The starting design was a 64-residue minibinder that lay with two helices against a largely helical face of a TetR family transcriptional regulator from Actinomycetes. All structures here were predicted, and the verdicts on binding were computed from their interfaces rather than measured.

Target sequence: MPADSAERETSRTPRTARGVQTRSRIVQSAARLFYVKGVSATTLDDVRTASGTSKSQLYNHFQDKAELIHAVIDVQAKIVLAREEDSLGRVRTLGGLRRWRNAVVQTCSLQGGAYGCTLGSMSIELSDSDEKSREALAAAFDTWQRLLAGALIRLRELGVLSADAKPDDLATGLLAALQGGYLLAQNGHNSRPMAVALDMALAHVESFARR

Starting binder: ESLLDRLHREYQEEMKRFRSSDDEEKLKILEKMEVIFQKYFAAYSREERREEDDDDDDDDDDDD

Here is the predicted structure of the unmutated complex.
């Protein structure tokens, strides 16, 4: 039955544990290659080789490079946003917000700025050339902004920040500082720009502090 | 030497190798660095949660 075979060969959402593990290996290999040599320079054959899969296995999961790029964005967004949700969800004081800043700066320092922000880097590379990637990245950044805004709303509800605080604007400022910090840290192999950017944004947030 | 200090040093050693390696070797080194990063992040997060608990119990700024 050609339709059944073609349907199974083109299925991009695996139904077995083995299929899920194979897909994860392909996506992880692609993410690493995108970091090492960039999205444009990475071929599906590079990913096939690095993941240890056959061409047939790769096409069973991903029809083309665009589908693979979108899967990498999805996985990276889930990883980053899950960590941010865990950290920001516990913020109940300005000290908690500073601890979030410290974690970002410390991990950036560990890496010497080398990795930057995967989502930010992909956004710079892809937003003008792949509309689906732009949309997926924009959705991830919108979610990230809402996580930051949610923490600030909670601080205002708890009386830590004054009623004058505008959580949506402050969250956008924090996110911009974070992305600018990653960019500059990556280019300079130095985490100090991250610390400076976040401290400036946090100083503005703290200007709304109640006693 | 603390666990965080050890993991930091190990990460930096792999980063030096990464920067001087070809693309094939870079992929292998990156896998190692990811493992070290995950351990570092877990240890750092655990330490941050302990400090967070202590700070939440010490809210002295109510006295204004």
């Amino acid at each position: 039955m050609p339709a059944d075979s073609a349907e199974r060969e083109t299925s991009r959402t695996p139904r077995t544990a083995r299929g899920v593990q194979t897909r994860s290996r392909i996506v992880q290999s692609a993410a690493r290659l995108f970091y090492v040599k960039g999205v444009s320079a990475t071929t599906l054959d590079d990913v096939r080789t690095a993941s240890g899969t056959s061409k047939s296995q790769l096409y069973n999961h991903f029809q083309d490079k665009a589908e693979l790029i979108h899967a990498v964005i999805d996985v990276q967004a889930k990883i980053v946003l899950a960590r941010e949700e865990d950290s920001l969800g516990r913020v109940r004081t300005l000290g908690g917000l500073r601890r979030w800043r410290n974690a970002v700066v410390q991990t950036c320092s560990l890496q010497g700025g080398a990795y930057g922000c995967t989502l930010g880097s992909m956004s710079i590379e892809l937003s003008d050339s792949d509309e689906k990637s732009r949309e997926a990245l924009a959705a991830a950044f919108d979610t990230w902004q809402r996580l930051l805004a949610g923490a600030l709303i909670r601080l205002r509800e708890l009386g830590v920040l004054s009623a004058d605080a505008k959580p949506d604007d402050l969250a956008t400022g924090l996110l911009a500082a974070l992305q600018g910090g990653y960019l500059l840290a990556q280019n300079g192999h130095n985490s100090r720009p991250m610390a400076v950017a976040l401290d400036m944004a946090l100083a503005h947030v703290e200007s709304f502090a109640r006693r | 030497e603390s666990l965080l200090d050890r993991l930091h040093r190990e990460y930096q050693e792999e980063m030096k190798r990464f920067r001087s390696s070809d693309d094939e070797e870079k992929l292998k080194i990156l896998e190692k660095m990811e493992v070290i990063f995950q351990k570092y992040f877990a240890a750092y997060s655990r330490e941050e949660r302990r400090e967070e608990d202590d700070d939440d119990d010490d809210d002295d700024d109510d006295d204004d």

The binder's first helix rested on target Leu110 and its neighbours through His8, Tyr11 and Gln12. Its long second helix began beside target Arg32, Leu33 and Val36, passed Tyr115, and laid aromatic side chains along the target stretch from Ala103 to Gln111. Charged residues farther along met target Asp86, Arg90 and Arg99, followed by an acidic tail. Each variant was made from the best design so far, which I'll call the template.

The first replacement was Asp56→Tyr, late in the second helix, where the aspartate had no steady contact with the target. By the model, the variant was about as likely to bind as the template, so Asp56 stayed. The tyrosine found no partner either, which probably explains why such a different side chain mattered so little.

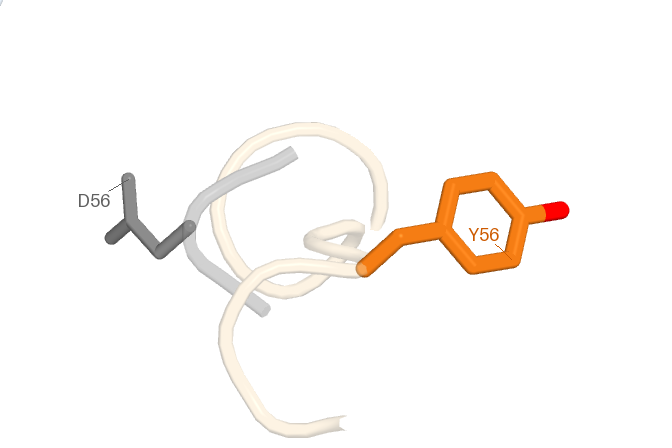
Asp56→Tyr with the old binder laid onto the new pose, the old side chain gray and the new one orange; target residues, blue in close-ups, are too distant to be drawn here. The close-ups each come from a single predicted structure, whose polar contacts are dashed; some don't hold up in repeat predictions, and the text doesn't count them.

Leu30→Ile + Glu31→Asn + Tyr40→Phe altered the second helix. Leu30 had packed against target Arg32, Tyr35 and Tyr115, Glu31 had formed a salt bridge with Arg32, and Tyr40 had lain on Gln106 and Leu110, hydrogen bonding to the former. The model judged this variant less likely to bind, and it was dropped. Ile30 no longer reached Tyr115, Asn31 offered Arg32 a hydrogen bond in place of the charge pair, and Phe40 kept the packing without the hydroxyl's bond. Any of these small losses could have contributed.

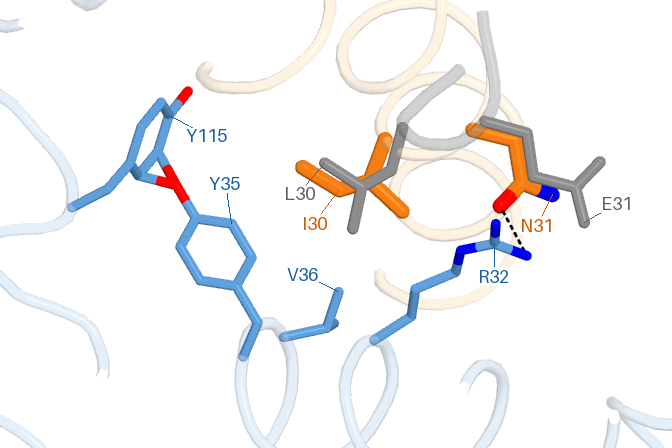
Leu30→Ile and Glu31→Asn beside target Arg32, Tyr35, Val36 and Tyr115.

Next came Leu27→Ile + Glu52→Lys + Asp61→Ser. Leu27 had touched target Arg32, Leu33 and Val36, Glu52 had paired with Arg90 and leaned on Arg99, and Asp61 had been free in the tail. The modelled likelihood of binding hardly moved, and the template stood. Ile27 kept the same neighbours, while Lys52 stayed against Arg99 and hydrogen bonded to the backbone of Arg90. That a charge reversal was tolerated suggests the Arg90 salt bridge was dispensable.

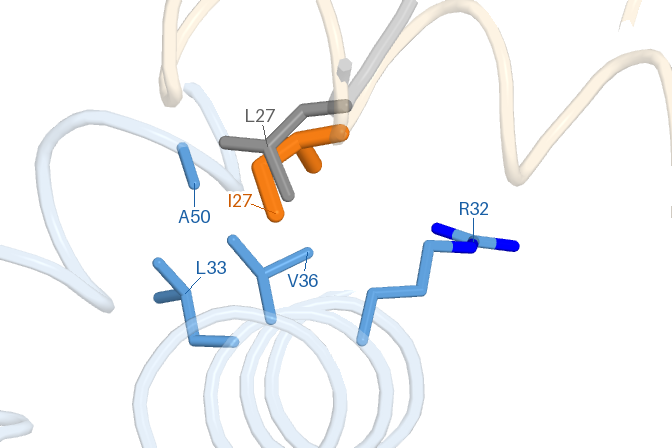
Leu27→Ile with target Arg32, Leu33, Val36 and Ala50.

Lys26→Tyr replaced a side chain early in the second helix that had rested on target Val36. This made the design far less likely to bind, by the model, and Lys26 was retained. No reliable pose emerged, so the new contacts are unknown. A rigid ring may have been unable to fit where the flexible lysine had lain.

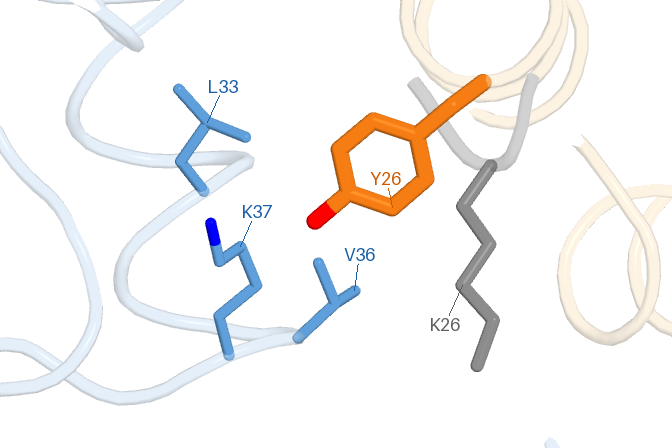
Lys26→Tyr near target Leu33, Val36 and Lys37.

Asp56→Ser revisited the aspartate that had no lasting target partner. Binding was predicted to be about equally likely, and the replacement was not kept. Serine also made no steady contact. With both a large and a small substitute behaving alike, this position appeared to lie outside the interface.

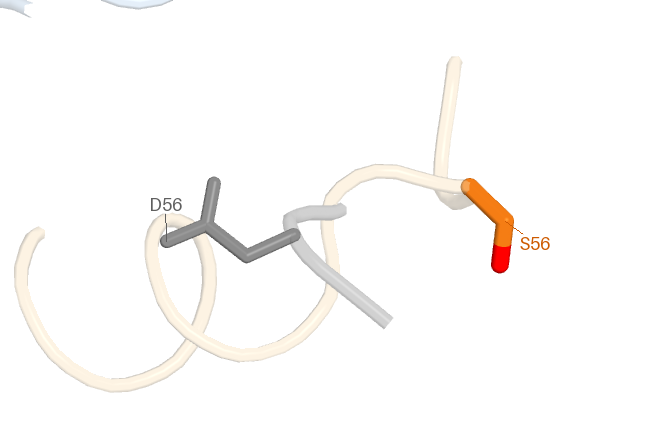
Asp56→Ser with the old binder laid onto the new pose and no target residue near enough to draw.

In Gln12→Val + Arg19→His + Asp64→Glu, the glutamine had hydrogen bonded to the backbone of target Leu110, Arg19 had only grazed target His189, and the terminal Asp64 had been unengaged. The variant came out less likely to bind in the model and was set aside. Val12 had no steady contact, His19 just brushed target Tyr115, and Glu64 remained free. Valine's side chain cannot hydrogen bond, so the lost backbone bond is the most plausible cause, although it was not tested alone.

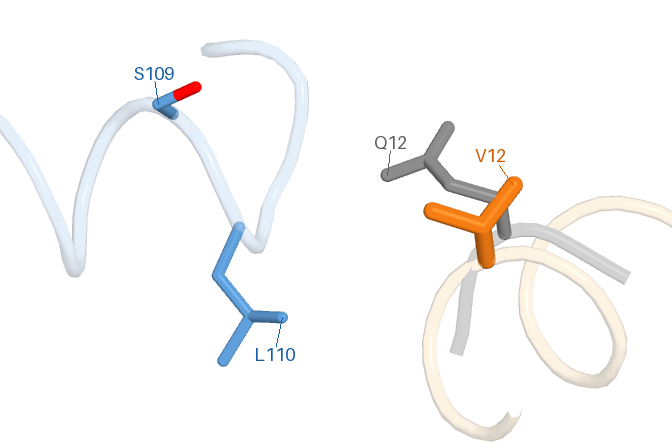
Gln12→Val next to target Ser109 and Leu110.

Glu34→Gln removed the charge from a second-helix residue that had packed against target Arg32 and formed a salt bridge with it. By the model, binding became less likely, so the template kept its glutamate. Gln34 still lay against Arg32 and hydrogen bonded to it, while a few contacts shifted elsewhere. Because the two side chains are nearly the same shape, the result points to the negative charge as the useful feature.

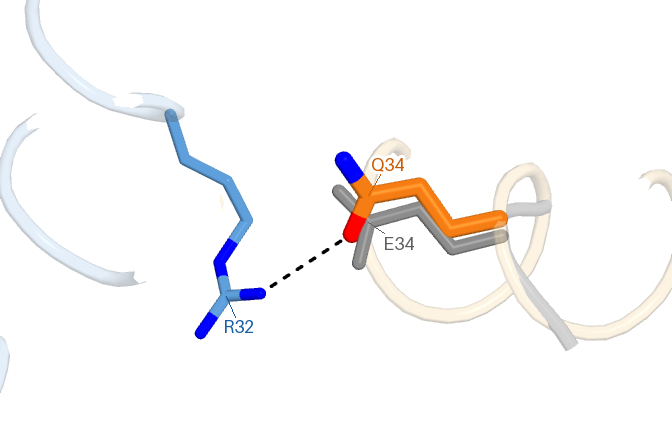
Glu34→Gln facing target Arg32.

Glu31→Phe + Glu34→Lys + Glu52→Met replaced the glutamates paired with target Arg32, along with the one that met Arg90 and Arg99. The model rated the combination far less likely to bind, and it was discarded. The binder could not be placed with confidence. Stripping the acidic partners from Arg32 and putting a positive lysine beside it probably did much of the harm, though the replacements cannot be separated.

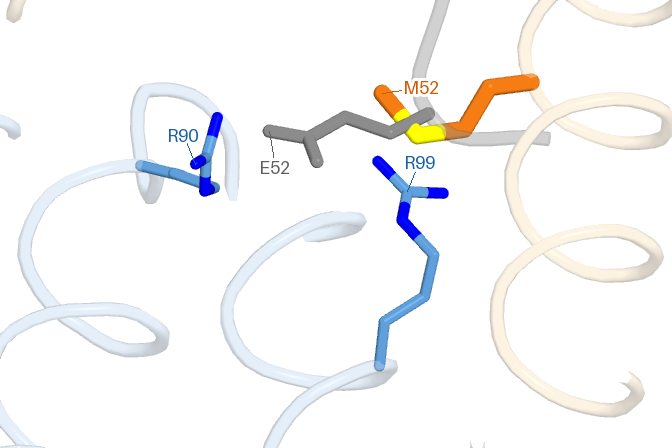
Glu52→Met with target Arg90 and Arg99.

Met15→Lys + Glu34→Gln + Tyr44→Phe involved both main helices. Met15 had touched target Ala114, Glu34 had paired with Arg32, and Tyr44 had covered Ala103 and Gln106. This variant was less likely to bind, according to the model, and went no further. Lys15 only skimmed Gln111 and Gly112, Gln34 hydrogen bonded to Arg32, and Phe44 kept the tyrosine's contacts while adding Asn102. Glu34→Gln had already been unfavorable alone, so the result says little about the other two.

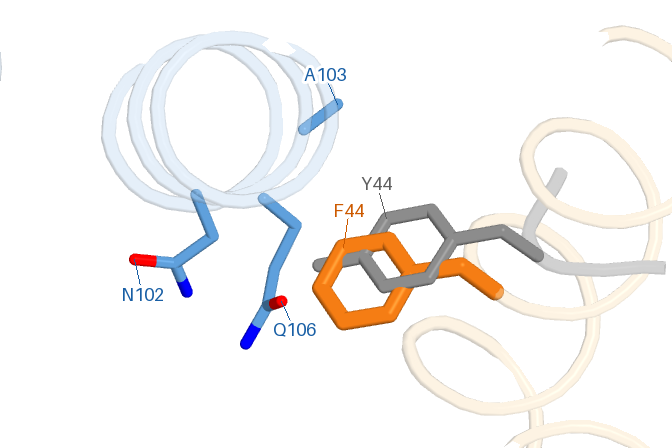
Tyr44→Phe against target Asn102, Ala103 and Gln106.

Along the second helix, Met33→Phe + Tyr44→Ser + Glu48→Ala changed residues that had rested on target Tyr115, on Ala103 and Gln106, and on Arg99, respectively. Predicted binding became far less likely, leaving the template as it was. There was no trustworthy pose to inspect. Serine and alanine would cover much less surface, and a stiff ring at position 33 might fit poorly, so either kind of change could have been responsible.

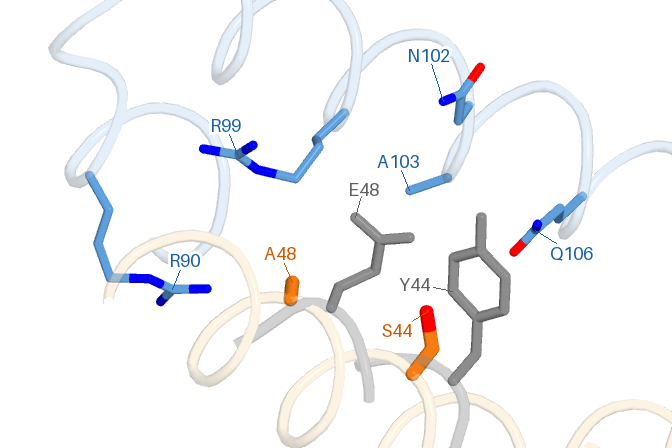
Tyr44→Ser and Glu48→Ala with target Arg90, Arg99, Asn102, Ala103 and Gln106.

Another variant carried Met15→Gln + Phe37→Glu + Tyr44→Asn. Phe37 had sat centrally on target Thr107, Leu110 and Gln111, with Met15 on Ala114 and Tyr44 on Ala103 and Gln106. The model found it far less likely to bind, and it was rejected. The prediction did not settle on a dependable arrangement. Exchanging largely hydrophobic side chains for polar ones presumably removed packing, and burying a glutamate without a countercharge would be costly.

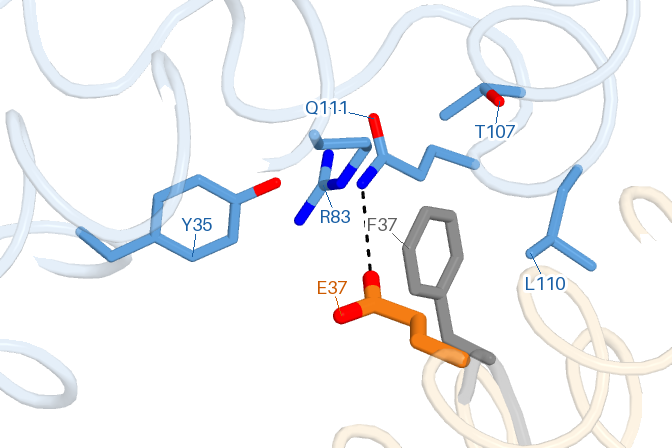
Phe37→Glu among target Tyr35, Arg83, Thr107, Leu110 and Gln111.

Met33→Tyr changed only the methionine that had lain against target Tyr115. The design was far less likely to bind by the model, and Met33 remained. Its pose was too uncertain to read contacts from. Both variants with an aromatic residue here had now fared badly, which suggests that the space beside Tyr115 suited a slender, flexible chain.

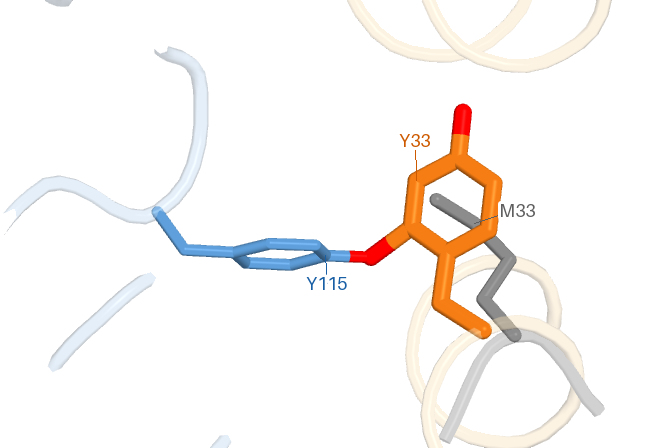
Met33→Tyr beside target Tyr115.

In the first helix, His8→Trp enlarged a ring that had touched target Leu110. The model made this variant more likely to bind, and it became the template. Trp8 spread across both Ser109 and Leu110, so its broader nonpolar face probably improved the packing at the end of that target helix. Meanwhile the salt bridges from binder Arg49 to target Asp86 and from binder Glu52 to target Arg90 disappeared, a sign that neither was essential.

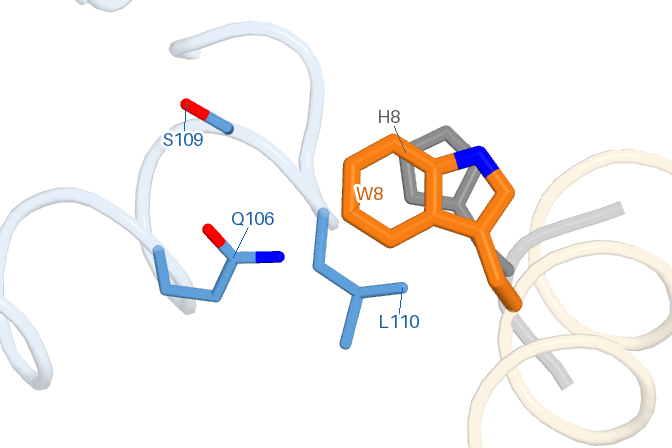
His8→Trp with target Gln106, Ser109 and Leu110.

On the Trp8 template, Gln12→Phe replaced the glutamine that hydrogen bonded to the backbone of target Leu110. Binding was far less likely in the model's estimate, so Gln12 stayed. No convincing pose was found. Phenylalanine, like valine earlier, cannot supply that bond, and its bulk may have added crowding.

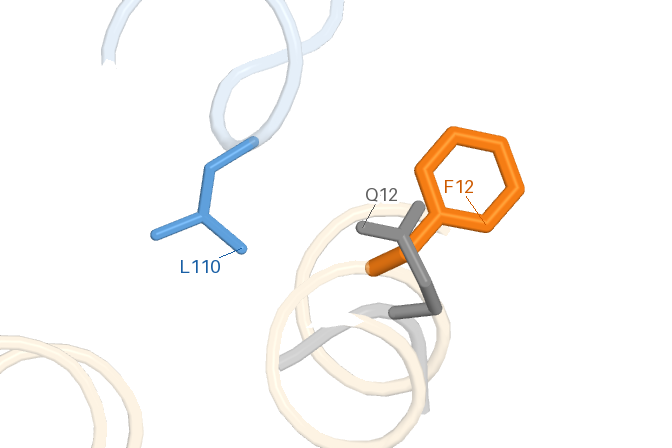
Gln12→Phe near target Leu110.

Met15→Lys + Phe37→Ser + Asp57→Glu followed. In this template Met15 touched target Gln111 and Tyr115, Phe37 covered Thr107, Leu110 and Gln111, and Asp57 had no regular partner. The variant was less likely to bind, by the model, and was not adopted. Lys15 made only glancing contact with Gln111 and Gly112, Ser37 hydrogen bonded to Gln111, and Glu57 stayed unengaged. The new hydrogen bond apparently could not make up for the lost hydrophobic packing.

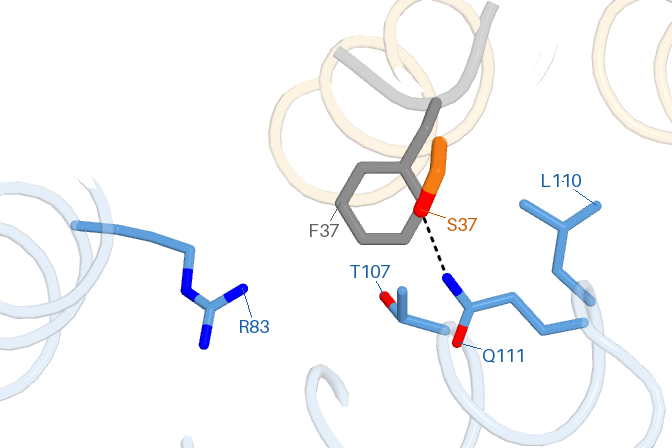
Phe37→Ser with target Arg83, Thr107, Leu110 and Gln111.

With Gln38→Glu + Tyr44→Phe + Asp64→Glu, the outgoing residues were a second-helix glutamine that scarcely reached target Arg83, the tyrosine on target Ala103 and Gln106, and the free terminal aspartate. By the model, the result was more likely to bind, and all three replacements entered the template. Glu38 formed a salt bridge with Arg83, Phe44 added Asn102 to its packing, and binder Glu48 gained a hydrogen bond to Asn102. Glu64 made no steady contact. The new charge pair is an attractive explanation, but Phe44 may have shared in the gain.

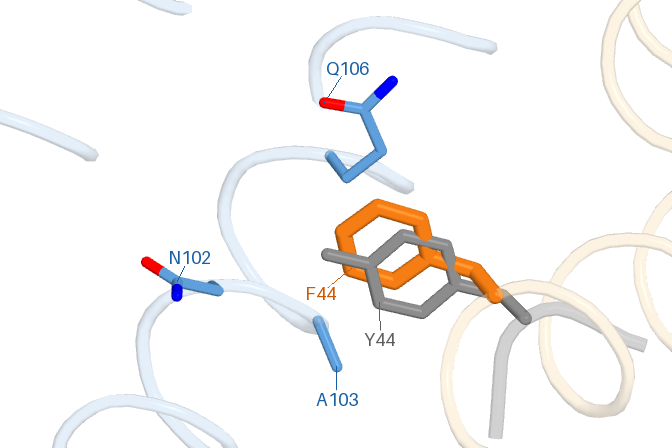
Tyr44→Phe alongside target Asn102, Ala103 and Gln106.

Asp23→Leu + Leu27→Val + Glu31→Ala reworked the start of the second helix. By then Asp23 had no steady contact, Leu27 touched target Arg32 and Leu33, and Glu31 lay against Arg32 without its earlier salt bridge. The model rated this variant more likely to bind, and it took over as the template. Leu23 settled onto target Leu33, Val36 and Lys37, Val27 kept the leucine's partners, and Ala31 only brushed Arg32. Covering that largely nonpolar patch with leucine probably helped, though no variant isolated it. Glu34 still supplied a countercharge to Arg32, which may be why Glu31 could go.

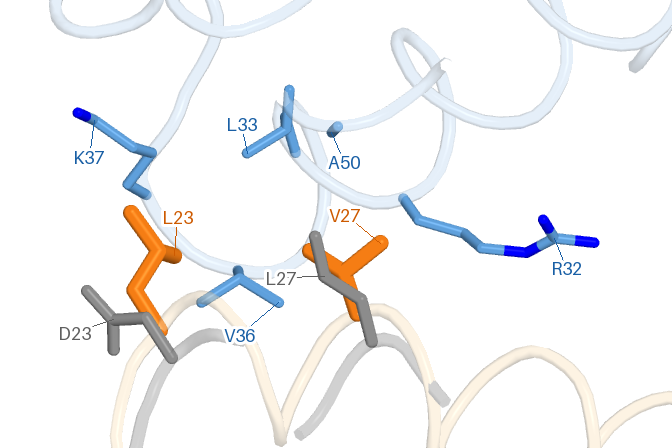
Leu27→Val and Asp23→Leu with target Arg32, Leu33, Val36, Lys37 and Ala50.

Tyr40→Phe + Ser45→Leu + Glu51→Ala lay farther along the same helix. Tyr40 had packed against target Gln106 and Leu110 with a hydrogen bond to Gln106, Ser45 had been just within reach of Ala103, and Glu51 had lacked a steady partner. The modelled chance of binding was essentially unchanged, so the template was kept. Phe40 preserved the packing but lost the hydrogen bond, Leu45 met target Asp86 and Ser87, and Ala51 stayed clear. A gain and a loss may have cancelled, or each may have mattered little.

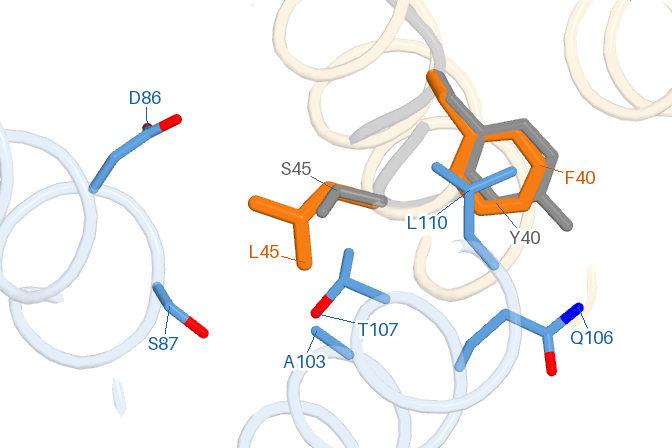
Tyr40→Phe and Ser45→Leu with target Asp86, Ser87, Ala103, Gln106, Thr107 and Leu110.

The best design overall carried His8→Trp + Asp23→Leu + Leu27→Val + Glu31→Ala + Gln38→Glu + Tyr44→Phe + Asp64→Glu. By the model it was far more likely to bind than the starting design, and its interface was predicted with confidence.

Final binder: ESLLDRLWREYQEEMKRFRSSDLEEKVKILAKMEVIFEKYFAAFSREERREEDDDDDDDDDDDE

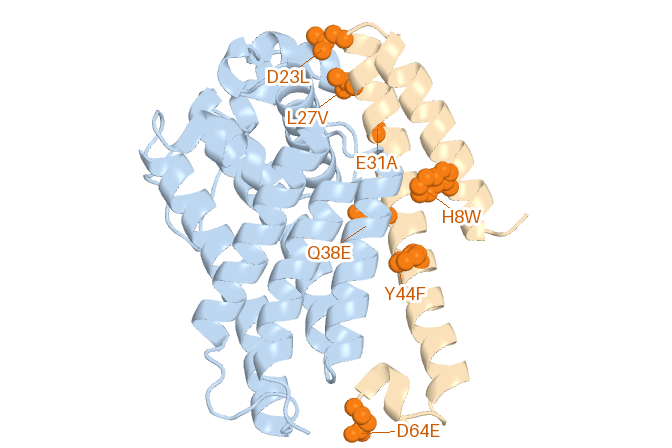
The whole final complex, with the target pale blue, the binder pale orange and the side chains that differ from the start as orange spheres.

For this target, the predictions favored a long hydrophobic contact strip with a few well-placed polar partners. Around target Leu110 and Gln111, that meant a broad ring at binder position 8, a glutamine at 12 to reach the backbone, and aromatic packing from Tyr11 and Phe37. Rings at 40 and 44 continued the strip over target Gln106, where their hydroxyls seemed optional. Flexible methionines at 15 and 33 lay against target Tyr115, and aliphatic residues at 23, 27 and 30 covered the target helix from Arg32 to Lys37. The clearest electrostatic preference was for an acid at 34 facing target Arg32, with less direct support for another at 38 facing Arg83.

The predictions disfavored aromatic residues at binder positions 26 and 33, nonpolar substitutes for Gln12, and loss of the charge at 34. Small or polar substitutes for the rings at 37 and 44 also fared poorly, though only ever in combination with other replacements. The acidic tail and the salt bridges to target Asp86 and Arg90 appeared to matter little.